# Side-chain swaps in a minibinder against an Archangiaceae kinase

The binder covered a patch of β-strands, a neighbouring loop and a helix on a serine/threonine protein kinase from Archangiaceae, possibly just one domain of it. The patch mixed aromatic and small side chains with charged ones. All structures and outcomes here were predicted by a model, and none was tested experimentally.

Target: MVLSVLVSLLVVTAPSGDGWNTYANSRYGYSVAVPAGLQGQGESGNGDGQEFQDSTGKAVLKVWASPVVELDGTPESKTDLAWNRKAAVERWRKQKVRITYQPKGKGWWVLSGEDSQGRVLYLKQLEKEGVVYGFEWSHPKGAKAWQDATARIARDFKLP

Starting binder, 63 residues: NSLEEQFKMDPGRQASMLKLFEVDYEEAKAAGEEDDLDDSFEENYEAVKAHFEKHYPEEARKL

Here is the predicted structure of the unmutated complex.
Amino acid sequence: MVLSVLVSLLVVTAPSGDGWNTYANSRYGYSVAVPAGLQGQGESGNGDGQEFQDSTGKAVLKVWASPVVELDGTPESKTDLAWNRKAAVERWRKQKVRITYQPKGKGWWVLSGEDSQGRVLYLKQLEKEGVVYGFEWSHPKGAKAWQDATARIARDFKLP
Amino acid sequence: NSLEEQFKMDPGRQASMLKLFEVDYEEAKAAGEEDDLDDSFEENYEAVKAHFEKHYPEEARKL
Repeated sequence: MVLSVLVSLLVVTAPSGDGWNTYANSRYGYSVAVPAGLQGQGESGNGDGQEFQDSTGKAVLKVWASPVVELDGTPESKTDLAWNRKAAVERWRKQKVRITYQPKGKGWWVLSGEDSQGRVLYLKQLEKEGVVYGFEWSHPKGAKAWQDATARIARDFKLP
Repeated sequence: NSLEEQFKMDPGRQASMLKLFEVDYEEAKAAGEEDDLDDSFEENYEAVKAHFEKHYPEEARKL
């Protein structure tokens, strides 16, 4: 009897014909397209998401979900979509990320920019039914294949 | 202002950003939410597209 007793919760992938994979998160029910050449670094201990890196560690996809909660019981501490955007803008400004793209619509927003280390960052979050879902894609500036991958990641990020 | 920062990007980055504008618009349209987009969304798209086509006509023809 050859049966693996270890069921890895670190990576759930569905291969495609072009080397991309799909990560489907069982706890929150979202899925994300993972560019070819990225390897999962292990699902978080609470099962909210995962980080994927290429062989150099310089192309990085982070994906997660978290519930909307009041951190200290006040309305101002409610971790909704707007709260998360404000926190991300403040964090990026402290990291000297130059914001170059920041659209938003009903129930979603994007921030994208360039940091002082020559990386391009793309951060998207959506809120649905009391959960904020997000991914951050970062890669070296001028890496055309990684840059072209951004649109597919964004398009194929699916919520339950 | 963010529009000035967008104009300073190299043409490959501008082309990628225009593609992302289109992805975000098509998702809103598919959800029936294109009228809920931020009013600046379409203005920014049109401004970046016009700037890109004016200054990088070779790259614009590749889109």

## Round 1: L to I at position 20, D to E at 24, D to E at 36

In the binder's second helix, L20 sat against target Y101, Y122, T150 and A151. D24 hydrogen-bonded to Y101, touched W108 and formed a salt bridge with K124. Loop residue D36 lay against target K106.

Predicted binding placed this variant far above the start, making it the current lead. I20 and E36 kept the same partners, while E24 additionally reached target V110 and hydrogen-bonded to Y122. Glutamate's extra length may have helped, but no swap was tested alone.

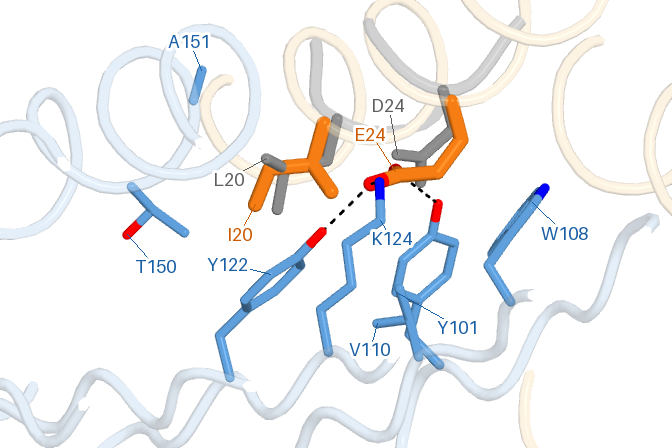
The swaps at positions 20 and 24 near target Y101, Y122 and K124, with old side chains gray, new ones orange and target residues blue. Dashes in these pictures mark polar contacts in a single prediction; some don't hold up in repeat predictions, and the text doesn't count them.

## Round 2: D to N at position 38

Binder loop residue D38 made a backbone-to-backbone hydrogen bond with target K104, and its side chain also bonded to that backbone. With asparagine introduced, predicted affinity fell sharply. N38 kept this bonding, so the contacts did not explain the loss.

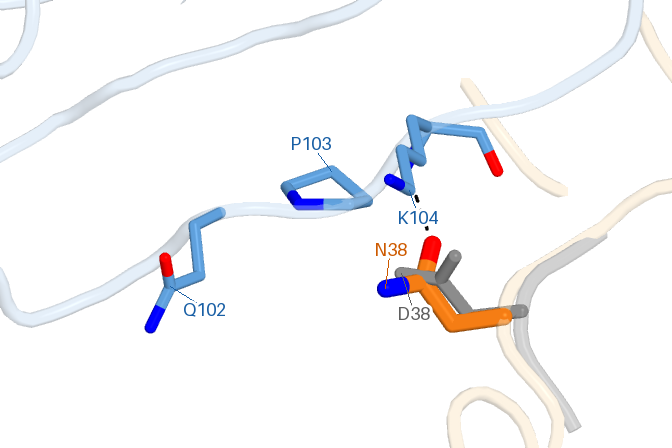
D to N at position 38, beside target P103 and K104.

## Round 3: E to Q at position 24

Binder E24 linked target Y101, Y122 and K124 while touching W108 and V110. Under this swap, modelled binding was much worse. Q24 still hydrogen-bonded to both tyrosines but lost the K124 salt bridge and the V110 contact. Glutamine is similar in size but neutral, so charge probably mattered.

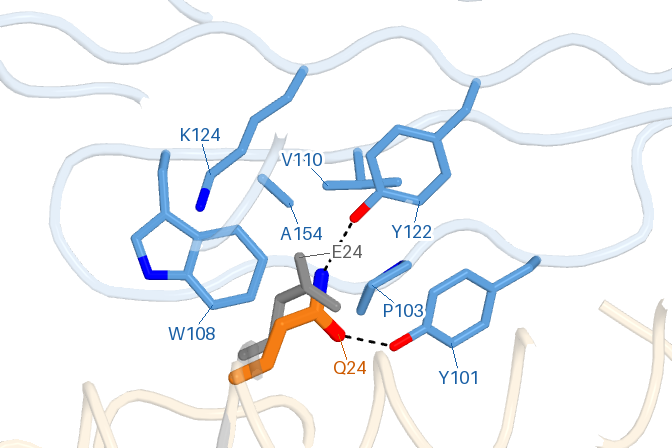
E to Q at position 24, among target Y101, Y122 and K124.

## Round 4: E to F at position 24

This replaced the same acid, with its bonds to the target's tyrosines and K124, by an aromatic ring. Versus the current lead, the variant was predicted to be a far weaker binder. The model could not place it reliably. Phenylalanine cannot supply those polar bonds, which likely outweighed any packing against target W108.

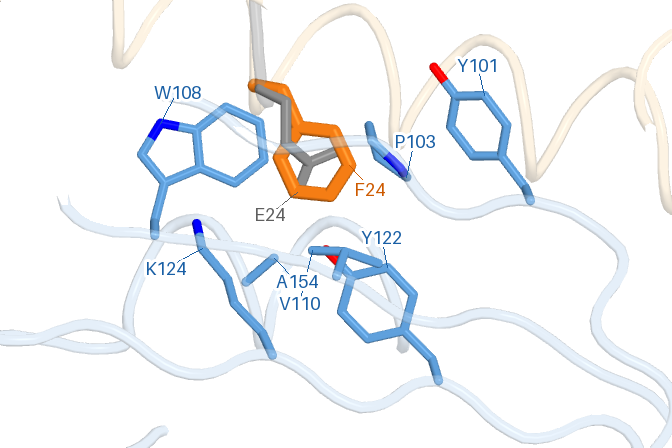
E to F at position 24, near target Y101, W108 and K124.

## Round 5: S to R at position 2, K to R at 19, E to S at 33

Binder S2, in the first helix, touched target T100. K19, in the second, grazed D148 and A151, and loop residue E33 rested against K106. The prediction put this variant far below the current lead. Its binding position was uncertain, and no single swap could be blamed.

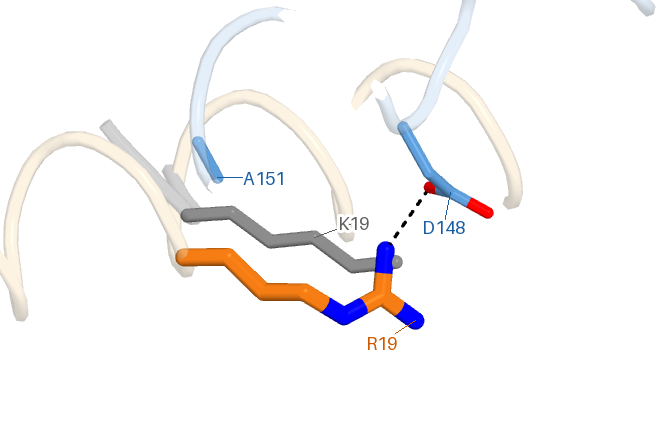
K to R at position 19, near target D148 and A151.

## Round 6: E to Y at position 36

Binder E36 lay against K106 in the target's loop. With tyrosine in place, predicted affinity held roughly steady, and E36 stayed. Y36 touched the same lysine, suggesting that this contact did not need a negative charge.

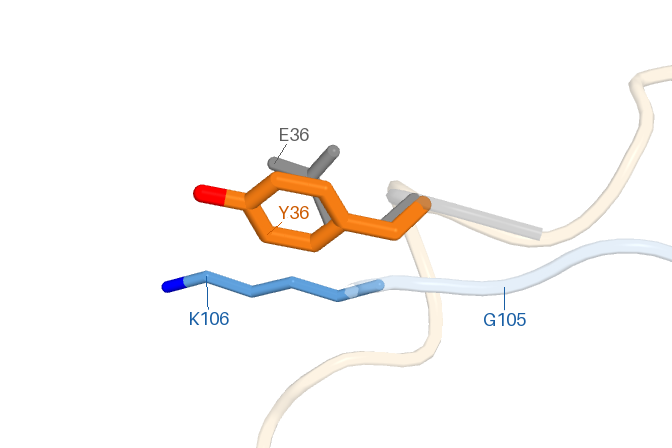
E to Y at position 36, beside target G105 and K106.

## Round 7: D to S at position 38

Binder D38 held the backbone of target K104 through hydrogen bonds. With serine there, computed binding was better, and this became the current lead. S38 preserved the bonding and also nestled against K104. A small hydroxyl may fit this loop more closely, though that leaves asparagine's poor showing beside aspartate unexplained.

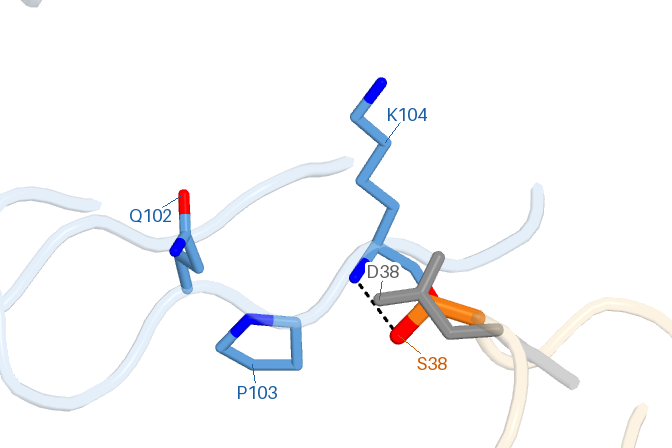
D to S at position 38, beside target P103 and K104.

## Round 8: E to F at position 5, D to N at 10, K to A at 19

In the current lead, first-helix E5 formed a salt bridge with target R98 and touched T100. Loop residue D10 brushed target Q147, and K19 paired with D148. The variant was expected to bind far more weakly, and no dependable complex emerged. Losing both charge pairs could have contributed, but the swaps were not separated.

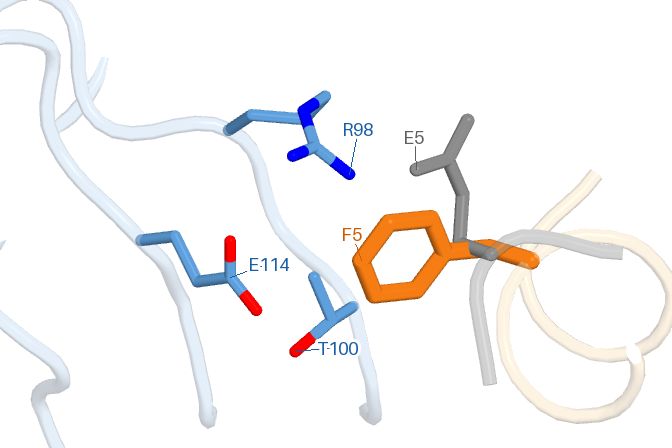
E to F at position 5, near target R98 and T100.

## Round 9: E to Q at position 5

Here only binder E5, the partner of target R98 and T100, changed. Predicted binding came out about level with the current lead, which was retained. Q5 touched both residues without a salt bridge, so that charge pair seemed dispensable.

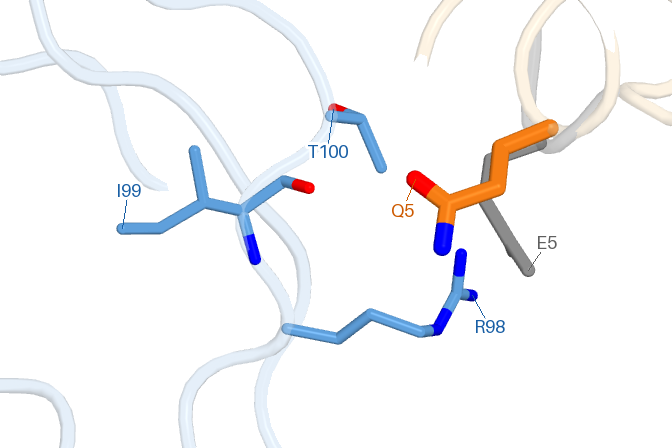
E to Q at position 5, beside target R98 and T100.

## Round 10: F to Y at position 41

F41, in the binder's third helix, rested on target P103. With the hydroxyl added, modelled affinity dropped steeply. Y41 still met the proline, but binder E24 lost its salt bridge to target K124 and V23 left A151, while R13 gained contacts. The hydroxyl may have shifted how the binder sat.

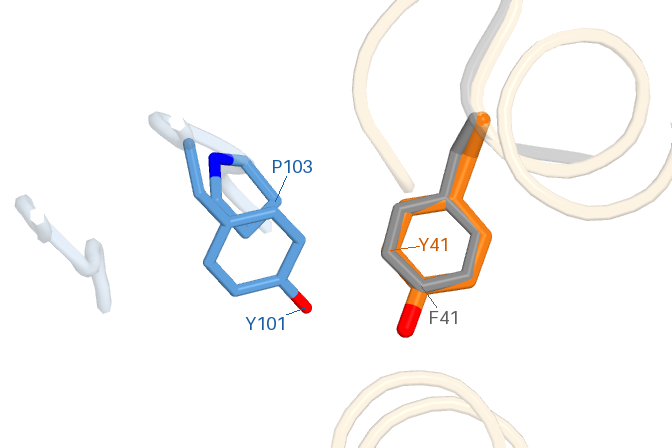
F to Y at position 41, near target Y101 and P103.

## Round 11: V to L at position 23

Second-helix V23 fitted against A151, A154 and R155 on the target's helix. Under this swap, predicted binding was worse. L23 lost A151, and binder E27 lost its salt bridge to target K124. The longer side chain may have nudged the helices apart.

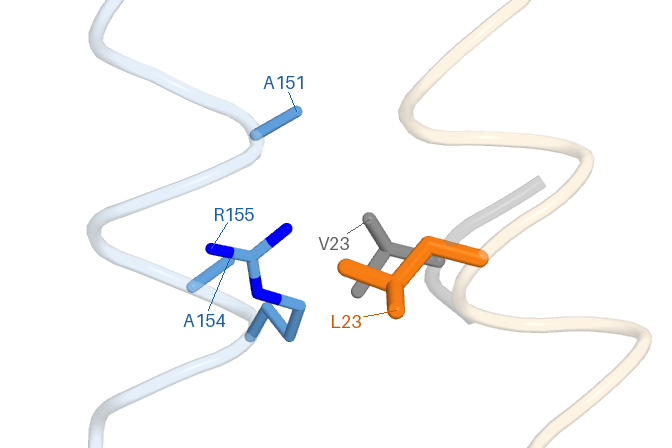
V to L at position 23, facing target A151, A154 and R155.

## Round 12: V to S at position 23

The same valine, facing the target's alanines and R155, became smaller and polar. Versus the current lead, this was predicted to be a much weaker binder, with no trustworthy placement. Together with leucine, it suggested a need for a compact hydrophobic group.

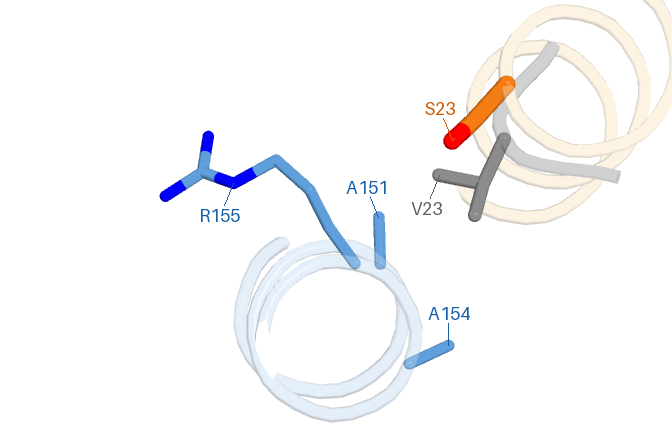
V to S at position 23, facing target A151, A154 and R155.

## Round 13: F to Y at position 21

F21, in the binder's second helix, lay against target Y101. The model placed the tyrosine variant far above the current lead, which it replaced. Y21 kept that contact without a new hydrogen bond to the target. Elsewhere, binder K19 settled against target D148, and R13 lost a backbone bond to Q147. These small changes did not explain so large a gain.

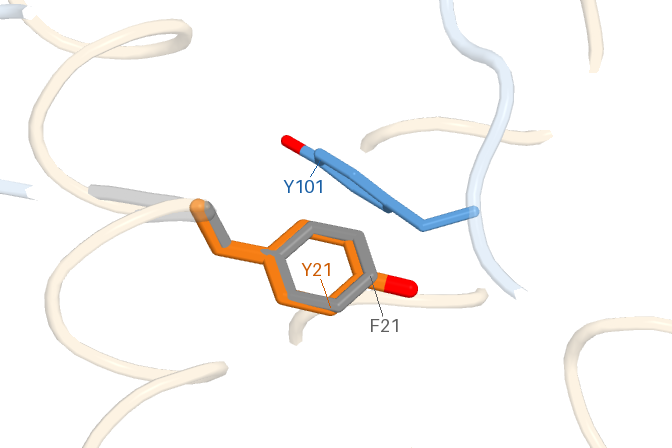
F to Y at position 21, against target Y101.

## Round 14: E to W at position 24

Binder E24 still bonded to target Y101, Y122 and K124 and touched W108. With tryptophan introduced, predicted affinity fell heavily, and the binding position became uncertain. As with phenylalanine, a bulky uncharged ring probably could not replace the acid's interactions.

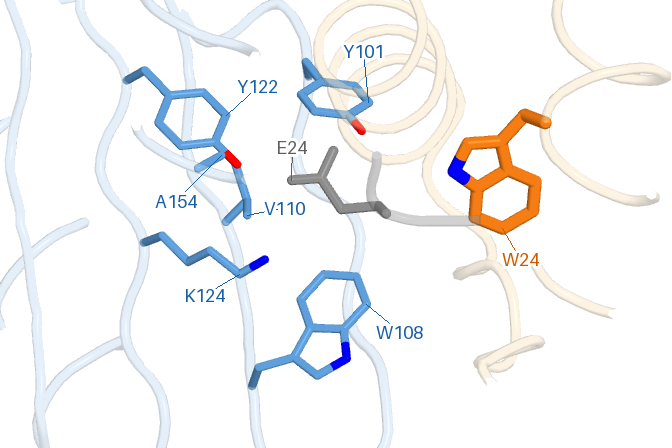
E to W at position 24, laid onto the earlier design's pose near target Y101, W108 and K124.

## Round 15: E to D at position 5

Binder E5 touched target T100 and formed a salt bridge with R98. Computed binding was essentially unaffected by aspartate, and E5 stayed. D5 kept the bridge and the T100 contact, suggesting some freedom in length.

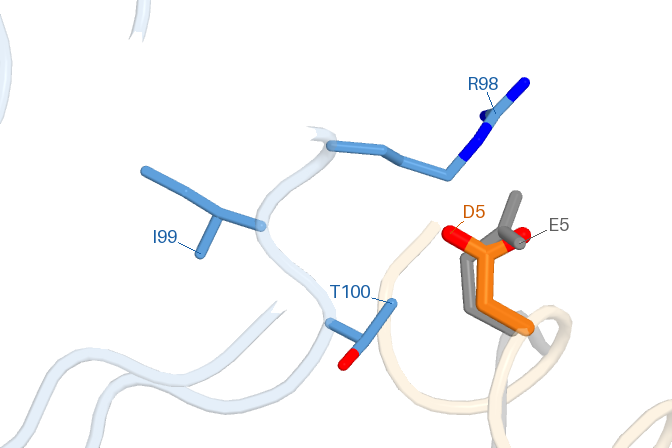
E to D at position 5, beside target R98 and T100.

## Round 16: E to D at position 5, F to K at 7, Y to F at 45

Binder E5 met target R98 and T100, while F7 and Y45, in the first and third helices, had no lasting target contact. The variant was predicted to bind about as well as the current lead and was not carried forward. D5 again paired with R98, and K7 and F45 stayed off the interface, probably explaining the indifference.

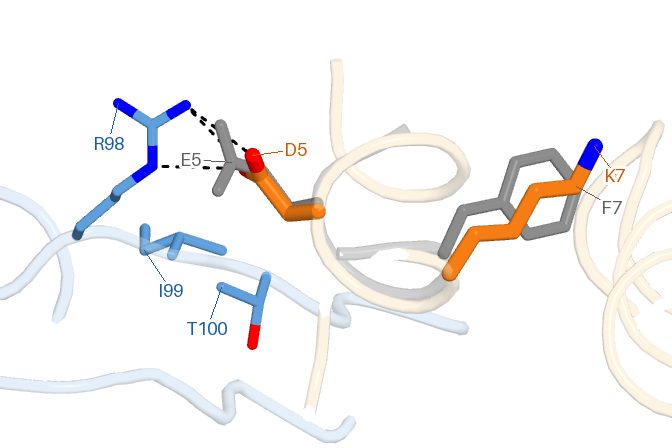
E to D at position 5 and F to K at 7, with target R98 and T100.

## The overall best design

The round 13 design, carrying I20, Y21, E24, E36 and S38, was best. Its interface was confidently modelled, and its predicted binding was far better than the start's.

Final binder: NSLEEQFKMDPGRQASMLKIYEVEYEEAKAAGEEDELSDSFEENYEAVKAHFEKHYPEEARKL

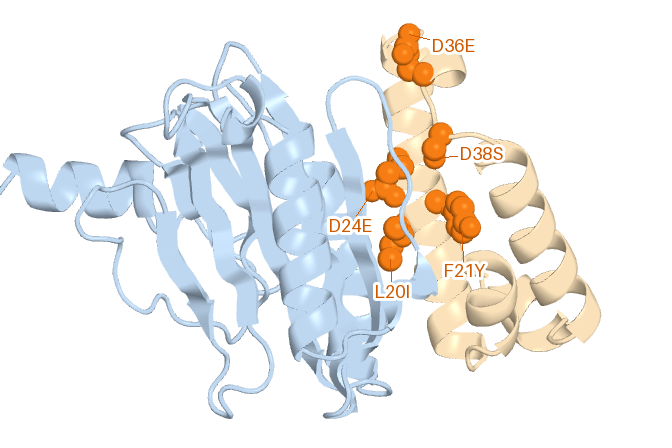
The whole final complex, with the target pale blue, the binder pale orange and side chains that differ from the start as orange spheres.

## What this target wants

The predictions favored an interface carried by the binder's second helix: glutamate at 24 to meet target Y101, Y122 and K124, compact valine at 23 against the target's helix, and tyrosine at 21 against Y101. Position 20 held a branched hydrophobic side chain, though isoleucine's own contribution was never isolated. Along the target's loop, they favored serine at binder position 38 beside K104 and phenylalanine at 41 on P103.

Binder position 5 tolerated E, D or Q, and 36 tolerated E or Y. The predictions argued against neutral or aromatic residues at 24, leucine or serine at 23, asparagine at 38 and tyrosine at 41.